Editing a nanobody against a META domain-containing protein from Rhodovastum atsumiense

The surface this nanobody covers on its target, a META domain-containing protein from the bacterium Rhodovastum atsumiense, mixes charge, exposed backbone and a few greasy spots. All the structures and all the effects on binding described here are computed predictions; none has been measured in a laboratory.

Target sequence (possibly one domain of the protein): MGDKLSQDEFSLLRDGLENHRWLLVSYGGHPVLDGTRITAAFRDGRVSGTAGCNSYSASYERSARELDIGPAISTRIYCTGPEGVMTQERDYLGLLESAARYRVGGDRLTIADATGYSILEYRQSIDL

Starting nanobody sequence: EVQLVESGGGLVQAGGSLRLSCVASGIGASLLYAAWYRQPPGNERDWVATIQRVSTNYADSVKGRFTVSRDNAKNTLYLQMNSLEPEDTATYYCWDMDNGIWGQGTLVTVSS

This is the structural model for those sequences.
């Protein structure tokens, strides 16, 4: 391997929107609630993950920097906690559906709406 | 396919203790990010505890009495329940927060 391809360069060659698990860091400027976890994985035209209490999936289409996500479907469990988890889930899925553009840089995924505002920020999960 | 199997439930007197287990199996099975919920008869699923890679969180009603822990080598999540009260009676479920999978539940009955 030598030093011709650094670890960062090798990671960039394998990085991209698809085939990674993304861990949500913020949605609409809000931090993710303690005790909850929201994820997204893009594969084979479908984005899927967990939205706090339920699992979800939606279709997606993408090109260069454009991203179009269809309506999400989810399981229908009601969780009484952590406080706010159901509101967070609803708000996250709504923001996800409003996606219009995306950018991947290093271990970060940023999704923006049609006006260009960043609405979702994720970090790449490196858990095996 | 990931499966979660809870065990360790049973009948216990108030003031007693129980330890619940949740074993994850299947390709991609992991309990690095997992939670315990409970469902009293005829009610919704109440959050009990969450364990993540670097943090644990508890519902106020169980703080100081319940402890969540994990054995990564065995893909097993534990809930140690001490000082049990009749209000703790419920079916306890394990939730895999990455894979979105619930277990089948294990019944805990606390007699007064």
């Amino acid at each position: 391997m030598g030093d011709k391809l650094s670890q960062d360069e090798f990671s960039l060659l394998r990085d991209g929107l698809e085939n990674h698990r993304w861990l949500l860091v913020s949605y609409g400027g809000h931090p993710v609630l303690d005790g909850t976890r929201i994820t997204a994985a893009f594969r084979d035209g479908r984005v899927s993950g967990t939205a706090g209490c339920n699992s979800y999936s939606a279709s997606y289409e993408r090109s260069a920097r454009e991203l179009d996500i269809g309506p999400a479907i989810s399981t229908r469990i009601y969780c009484t906690g952590p406080e706010g988890v159901m509101t967070q889930e609803r708000d996250y899925l709504g923001l996800l559906e409003s996606a219009a553009r995306y950018r991947v840089g290093g271990d970060r995924l940023t999704i923006a709406d049609a006006t260009g505002y960043s609405i979702l920020e994720y970090r790449q999960s490196i858990d095996l | 396919e990931v499966q979660l199997v809870e065990s360790g439930g049973g009948l216990v007197q108030a003031g007693g203790s129980l330890r619940l287990s949740c074993v994850a199996s299947g390709i991609g099975a992991s309990l690095l990010y997992a939670a315990w919920y409970r469902q009293p008869p005829g009610n919704e699923r109440d959050w009990v505890a969450t364990i993540q890679r670097v943090s644990t969180n508890y519902a106020d009603s169980v703080k100081g009495r319940f402890t969540v822990s994990r054995d990564n080598a065995k893909n097993t999540l534990y809930l140690q329940m001490n000082s049990l009260e009749p209000e703790d009676t419920a079916t306890y479920y394990c939730w895999d927060m990455d894979n979105g999978i619930w277990g089948q539940g294990t019944l805990v009955t606390v007699s007064s």

Residues are numbered sequentially along each chain, so antibody numbering schemes do not apply. On the target, Arg21 and Arg37 bring positive charge and Asp127 negative charge. Gly35, Gly52 and Cys53 offer backbone, and the stretch from Ile77 to Pro82 forms a further contact area. In the starting model, the nanobody's framework covers that stretch: Tyr37 and Trp102 pack on Cys79, Arg45 on Ile77, and Trp47 on Gly81 and Pro82. The three binding loops, CDR1 to CDR3, cover the rest. Each step below edits the parent sequence, meaning the best design so far.

The first step is T50I/N57H/D98E. In the nanobody's CDR2, Thr50 hydrogen-bonds to the backbone of the target's Gly35 and packs on it, and Asn57 packs there too. In CDR3, Asp98 forms salt bridges with the target's Arg21 and Arg37. The result is a large predicted loss, and the parent sequence stays. The model finds no placement it trusts, so there are no new contacts to read. Isoleucine cannot make threonine's side-chain hydrogen bond, which may contribute, but three edits arrive together.

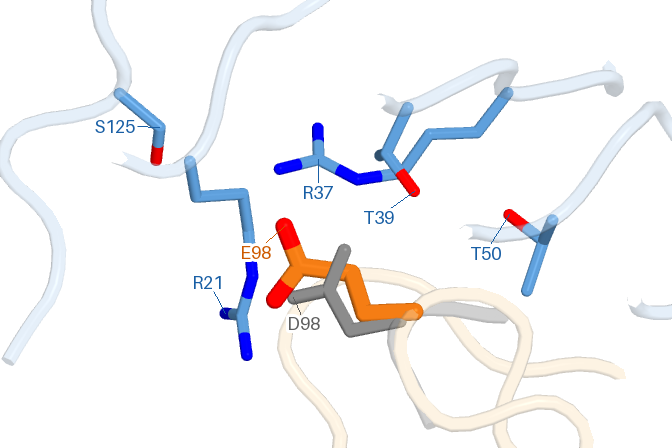
Close-up of D98E laid onto the earlier design's pose, with the old side chain gray, the new one orange, and the target's Arg21, Arg37, Thr39, Thr50 and Ser125 blue. The close-ups each come from a single predicted structure, whose polar contacts are dashed; only those that persist from model to model count as bonds in the text.

Next comes N57P/D98G/N99L, on the same parent. Asn57 and Asp98 have the contacts just described, while the nanobody's Asn99, also in CDR3, only grazes the target's Arg21 and Thr50. This too is a large predicted loss, again without a dependable pose. Glycine has no side chain to carry the negative charge that faces the two arginines, a likely part of the trouble, though the trio cannot be separated.

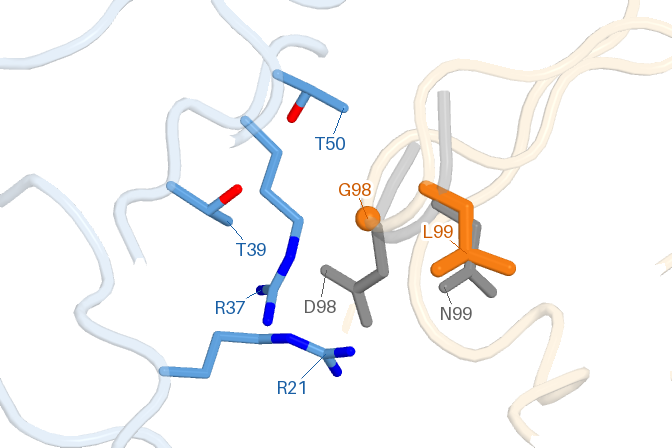
Close-up of D98G and N99L laid onto the earlier design's pose, with the target's Arg21, Arg37, Thr39 and Thr50.

The third step is L32Y/T50N/W95Q. Leu32 in CDR1 packs on the target's Asp127, Thr50 holds Gly35, and Trp95 in CDR3 packs on the target's Cys53. The three together bring a predicted gain and become part of the parent sequence. Gln95 now hydrogen-bonds to the backbone of the target's Gly52 and Cys53, a plausible benefit of a polar side chain beside exposed backbone. Tyr32 has no lasting contact and Asn50 touches Gly35 only lightly, so neither offers an obvious reason, but the step does not isolate any of the three.

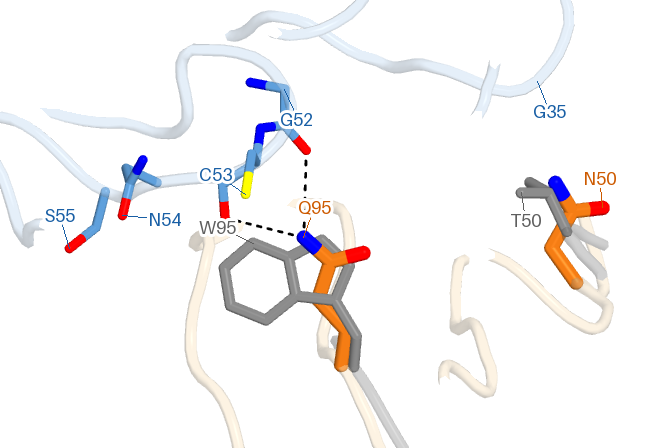
Close-up of W95Q and T50N, with the target's Gly35, Gly52, Cys53, Asn54 and Ser55.

N99Q is a single edit. In the new parent, the nanobody's Asn99 hydrogen-bonds to the target's Arg21. There is no real predicted change, and the parent sequence keeps its asparagine. Gln99 merely brushes Arg21, Gly49, Thr50 and Ser55. Losing the hydrogen bond at so little cost suggests that this neutral contact contributes little.

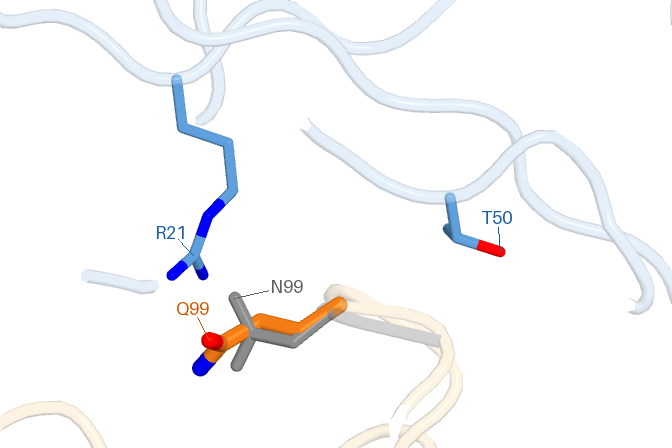
Close-up of N99Q, with the target's Arg21 and Thr50.

Then Y33D/Q52D/D98W. The nanobody's Tyr33, in CDR1, packs on the target's Arg37; Gln52, in CDR2, lightly touches Gly35 and Arg37; Asp98 bridges Arg21 and Arg37 and also uses its backbone to hydrogen-bond to Thr39. The outcome is a large predicted loss, so none of the edits is kept. Asp33 and Asp52 both form salt bridges with Arg37, while Trp98 packs on Arg21, Leu23, Thr39 and Ser125. Tryptophan cannot supply the charge that Asp98 gave Arg21, which may outweigh its added packing, though the edits are tested only as a set.

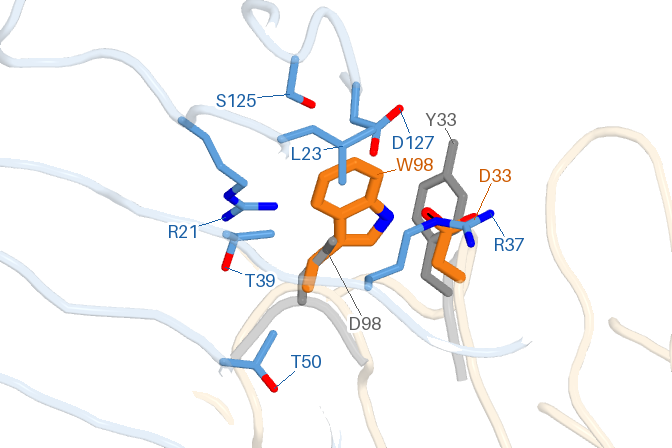
Close-up of D98W and Y33D, with the target's Arg21, Leu23, Arg37, Thr39, Thr50, Ser125 and Asp127.

R53L/Q95V/N99L puts three greasy side chains in place of polar ones. On the nanobody, Arg53 in CDR2 lies lightly against the target's Asp127, Gln95 holds the backbone of Gly52 and Cys53, and Asn99 bonds to Arg21. A large predicted loss follows and the parent sequence is unchanged. No reliable pose emerges. Leucine and valine cannot form side-chain hydrogen bonds, so polar contacts were probably given up, with no way to say which mattered most.

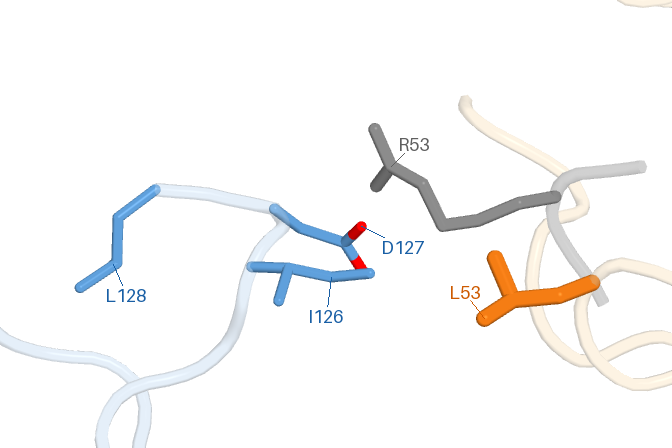
Close-up of R53L, with the target's Ile126, Asp127 and Leu128.

With Y32F/D98L/N99S, the nanobody's Tyr32 has no steady partner to lose, Asp98 pairs with the target's Arg21 and Arg37, and Asn99 bonds to Arg21. The model predicts another large loss, and the parent sequence stands. Its placement of the variant is too uncertain to interpret. The loss of negative charge at position 98 is the likeliest contributor, but the other two edits are not ruled out.

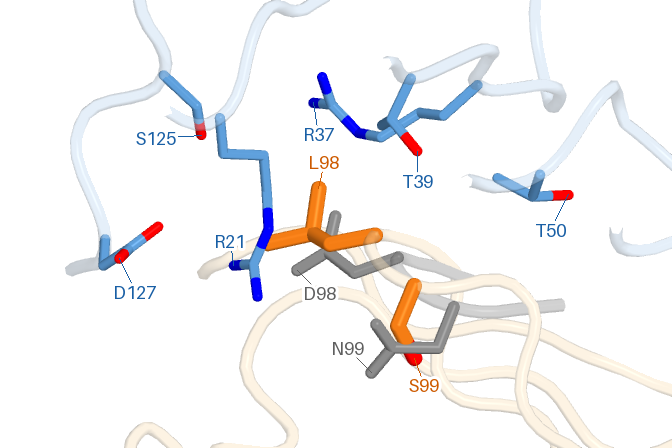
Close-up of D98L and N99S, with the target's Arg21, Arg37, Thr39, Thr50, Ser125 and Asp127.

Y33W/D98R/N99R changes three nanobody residues that all face the target's arginines: Tyr33 packs on Arg37, Asp98 salt-bridges to Arg21 and Arg37, and Asn99 hydrogen-bonds to Arg21. A large predicted loss results, and the edits are dropped. There is no trustworthy pose. Two new positive charges near two arginines should repel them, a reasonable explanation for the set as a whole.

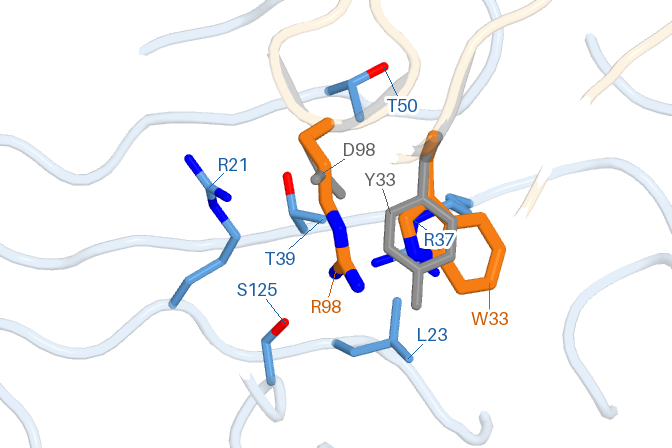
Close-up of D98R and Y33W laid onto the earlier design's pose, with the target's Arg21, Leu23, Arg37, Thr39, Thr50 and Ser125.

D98G tests that aspartate alone. The nanobody's Asp98 packs on the target's Arg21, bridges both arginines and bonds through its backbone to Thr39. Removing its side chain gives a large predicted loss, so aspartate remains. The model no longer settles on a confident arrangement. With nothing else changed, the loss can be assigned to this position, and the missing negative charge is the simplest explanation.

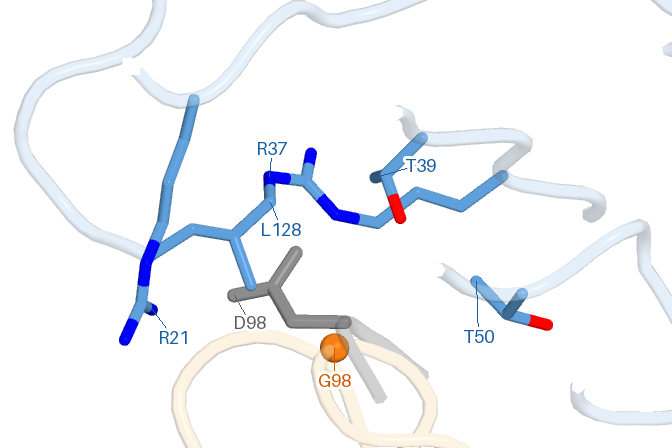
Close-up of D98G, with the target's Arg21, Arg37, Thr39, Thr50 and Leu128.

Q95W, also alone, restores the starting tryptophan in CDR3, where the nanobody's Gln95 now hydrogen-bonds to the backbone of the target's Gly52 and Cys53. It produces a large predicted loss, and glutamine stays. The variant has no confident pose. Tryptophan is much larger and less polar, so it probably fits less well where glutamine meets backbone.

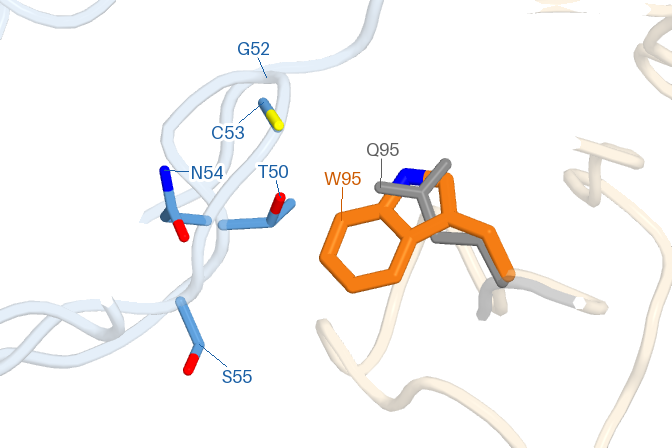
Close-up of Q95W, with the target's Thr50, Gly52, Cys53, Asn54 and Ser55.

V54D sits in CDR2, where the nanobody's Val54 has no steady contact with the target. The edit gives a predicted gain and joins the parent sequence. Asp54 has no steady contact either, so the contacts do not explain the improvement.

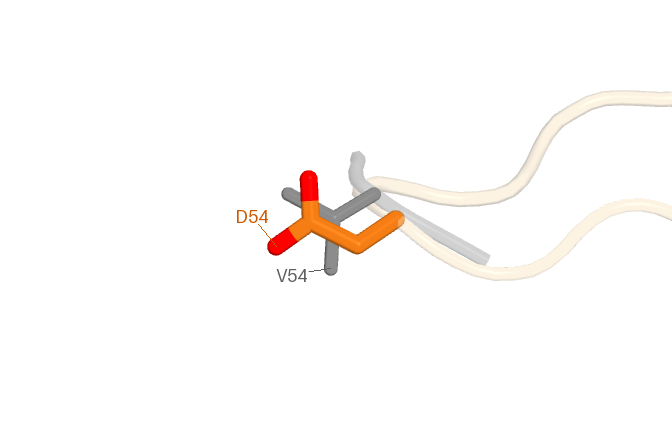
Close-up of V54D, where no target residue is close enough to be drawn.

Q52G removes a CDR2 side chain that only grazes the target's Gly35 and Arg37. The prediction is essentially level, so the parent sequence keeps its glutamine. Gly52 makes no steady contact. Nearby, the nanobody's Tyr32 now packs on the target's Asp127, while Tyr33 loses its hydrogen bond to that residue and Asp98 comes close to its like charge. The small effect fits a side chain that was doing little.

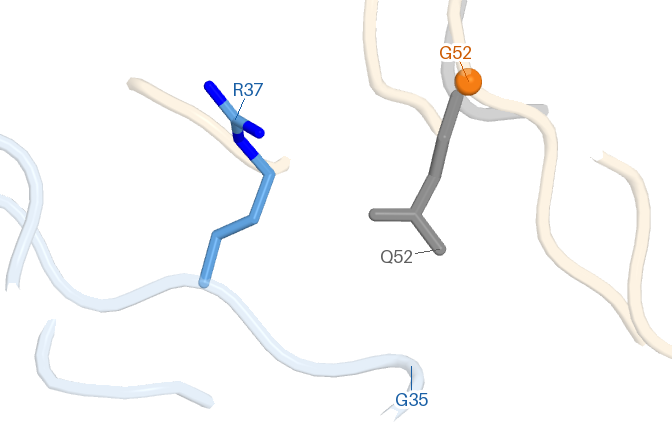
Close-up of Q52G, with the target's Gly35 and Arg37.

G100D adds a charged side chain in CDR3, where the nanobody's Gly100 lightly touches the target's Thr50 and Ser55. This single edit brings a large predicted loss, and glycine is retained. No dependable pose is found. Aspartate is both larger and charged, and either property could be poorly tolerated so near the target.

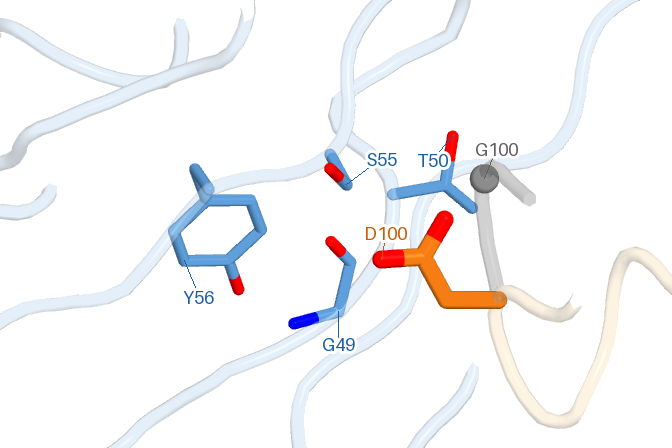
Close-up of G100D, with the target's Gly49, Thr50, Ser55 and Tyr56.

Next is Y33Q/N50D/N99E. The nanobody's Tyr33 packs on the target's Arg37 and Asp127 and hydrogen-bonds to Asp127; Asn50 brushes Gly35; Asn99 bonds to Arg21. There is a predicted loss, less severe than many before it, and the parent sequence is kept. Glu99 gains a salt bridge with Arg21, but Gln33 touches only Arg37, and Asp50 is no closer to Gly35 than asparagine was. Losing the aromatic ring at position 33 may offset the new charge pair, though the edits are not separated.

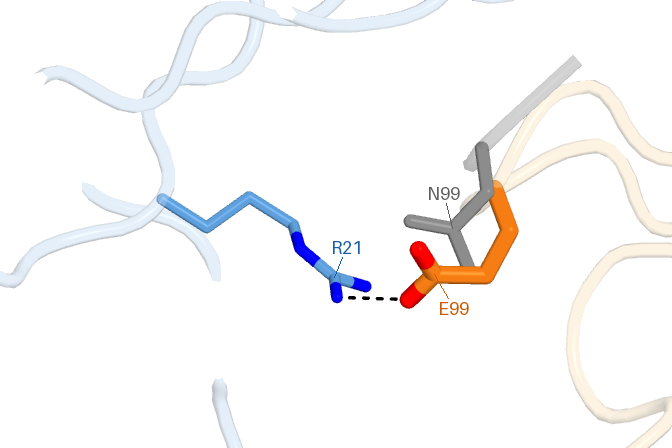
Close-up of N99E, with the target's Arg21.

Y33G isolates the CDR1 tyrosine, which has the same contacts with the target's Arg37 and Asp127. It gives a predicted loss, and tyrosine stays. Gly33 barely reaches Arg37 and no longer contacts Asp127. Since this is the only edit, the loss belongs to position 33, most simply through the missing aromatic side chain.

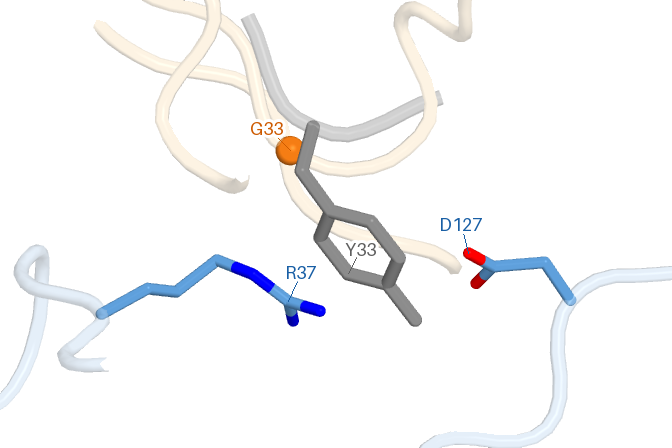
Close-up of Y33G, with the target's Arg37 and Asp127.

R53K/M97N/D98K follows. On the nanobody, Arg53 forms a salt bridge with the target's Asp127, Met97 in CDR3 packs on Arg37, and Asp98 pairs with Arg21 and Arg37. The result is a large predicted loss, and nothing is carried forward. The pose is not reliable enough to read. Lys98 would put positive charge against two arginines, a likely cause of at least part of the loss.

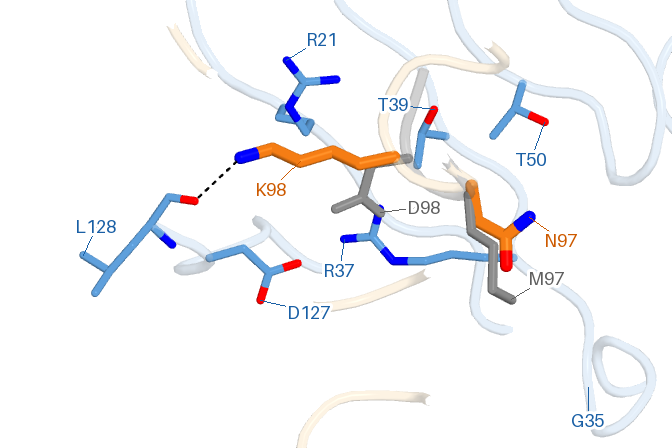
Close-up of D98K and M97N, with the target's Arg21, Gly35, Arg37, Thr39, Thr50, Asp127 and Leu128.

N50T/N57I/N99D returns the starting threonine to position 50. In the parent, Asn50 grazes the target's Gly35, Asn57 has no steady contact, and Asn99 hydrogen-bonds to Arg21. The combination yields a predicted gain and becomes the new parent sequence. Thr50 again packs on Gly35 and bonds to its backbone, Ile57 lightly touches Gly35, and Asp99 forms a salt bridge with Arg21. Opposite charge beside Arg21 is a sensible reason, but the credit remains shared.

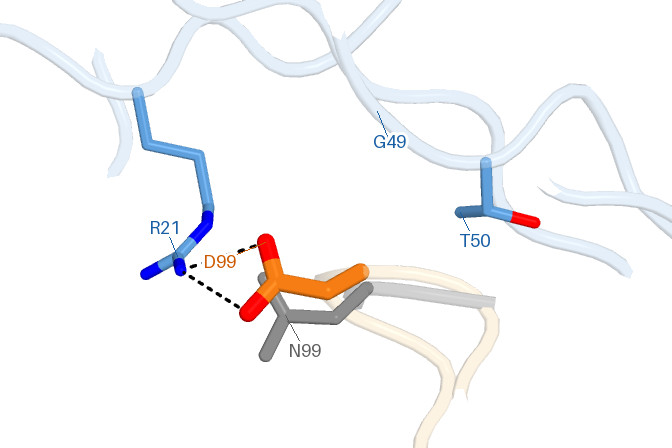
Close-up of N99D, with the target's Arg21, Gly49 and Thr50.

D98F tries an aromatic ring in place of the nanobody's Asp98, which packs on the target's Arg21, salt-bridges to Arg37 and bonds through its backbone to Thr39. A predicted loss follows, and aspartate is kept. Phe98 packs on Arg21 and Leu128 and preserves the backbone bond to Thr39, but the salt bridge is gone. Packing alone apparently does not make up for the lost charge.

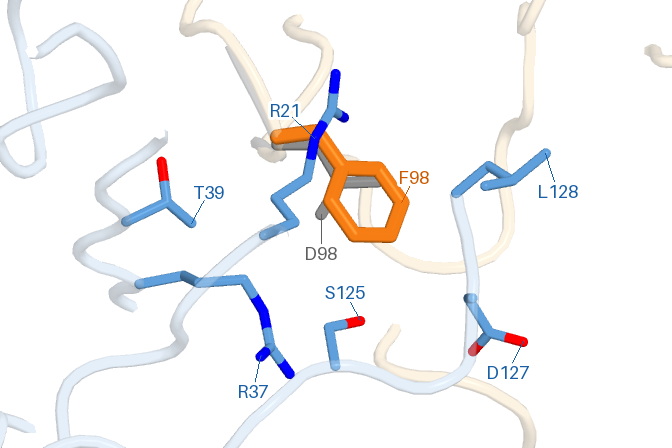
Close-up of D98F, with the target's Arg21, Arg37, Thr39, Ser125, Asp127 and Leu128.

R53G/D99N/G100Y is the last step. The nanobody's Arg53 lightly touches the target's Asp127, Asp99 salt-bridges to Arg21, and Gly100 grazes Thr50 and Ser55. It ends in a large predicted loss, and the parent sequence stands. Tyr100 makes many contacts, packing on Thr50, Cys53, Asn54 and Ser55 and hydrogen-bonding to Thr75 and the backbone of Cys53. Elsewhere, however, framework and Gln95 hydrogen bonds disappear. The bulky tyrosine may have disturbed them, although Asp99 has also lost its charge and Arg53 its side chain.

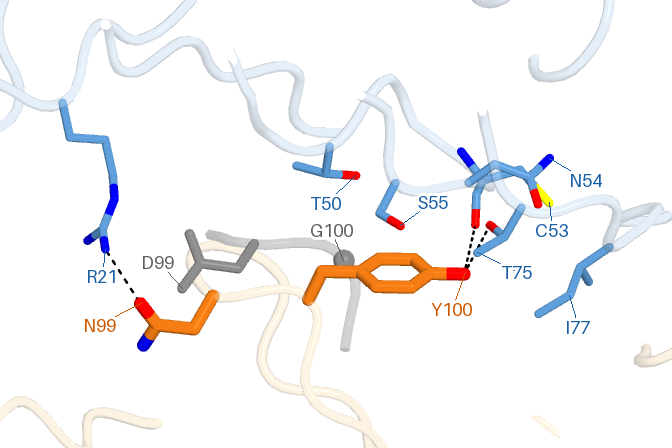
Close-up of G100Y and D99N, with the target's Arg21, Thr50, Cys53, Asn54, Ser55, Thr75 and Ile77.

The best design is therefore the parent sequence set by N50T/N57I/N99D. It differs from the start by L32Y, V54D, N57I, W95Q and N99D, and shows a large predicted gain over it.

Final nanobody sequence: EVQLVESGGGLVQAGGSLRLSCVASGIGASLYYAAWYRQPPGNERDWVATIQRDSTIYADSVKGRFTVSRDNAKNTLYLQMNSLEPEDTATYYCQDMDDGIWGQGTLVTVSS

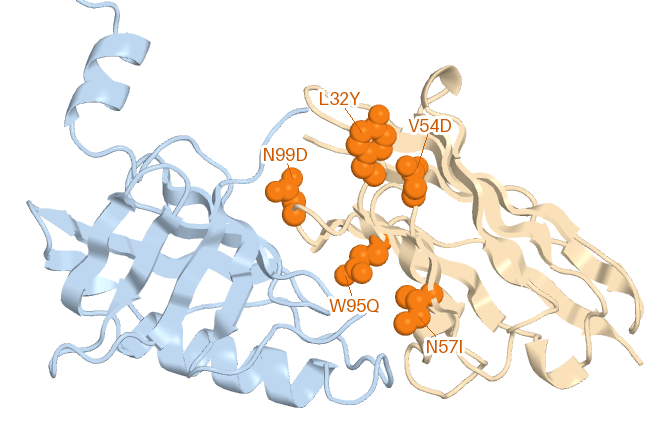
The whole final complex, with the target pale blue, the binder pale orange, and the side chains that differ from the start shown as orange spheres.

For this target, the predictions favor a binder that answers positive charge with negative charge. Position 98 is the clearest case: aspartate faces the target's Arg21 and Arg37, and both edits tested alone there, to glycine and phenylalanine, are predicted to lose. Glutamate appears only in a losing trio, so its own effect is unknown. Position 99 is more forgiving, since glutamine matches asparagine; aspartate, which can pair with Arg21, is in the best design, but arrived with two other edits.

Position 95 favors glutamine, a polar side chain that can meet the backbone of Gly52 and Cys53, over bulky tryptophan. Position 33 favors tyrosine against Arg37. Position 50 seems to suit threonine beside Gly35, although asparagine also took part in a winning set. Position 100 is best left as glycine: aspartate loses alone, and tyrosine loses in company despite its many contacts. The framework residues over the target's Ile77 to Pro82 were never edited, so their contacts are worth preserving but their importance is untested.

What to avoid, on these predictions, is positive or greasy replacement of Asp98, bulk at position 95, and added side chains at position 100. Arg53 changed only within losing sets, so keeping it is caution rather than a proven need. Asp54 is a reminder that a predicted gain can come without any visible contact.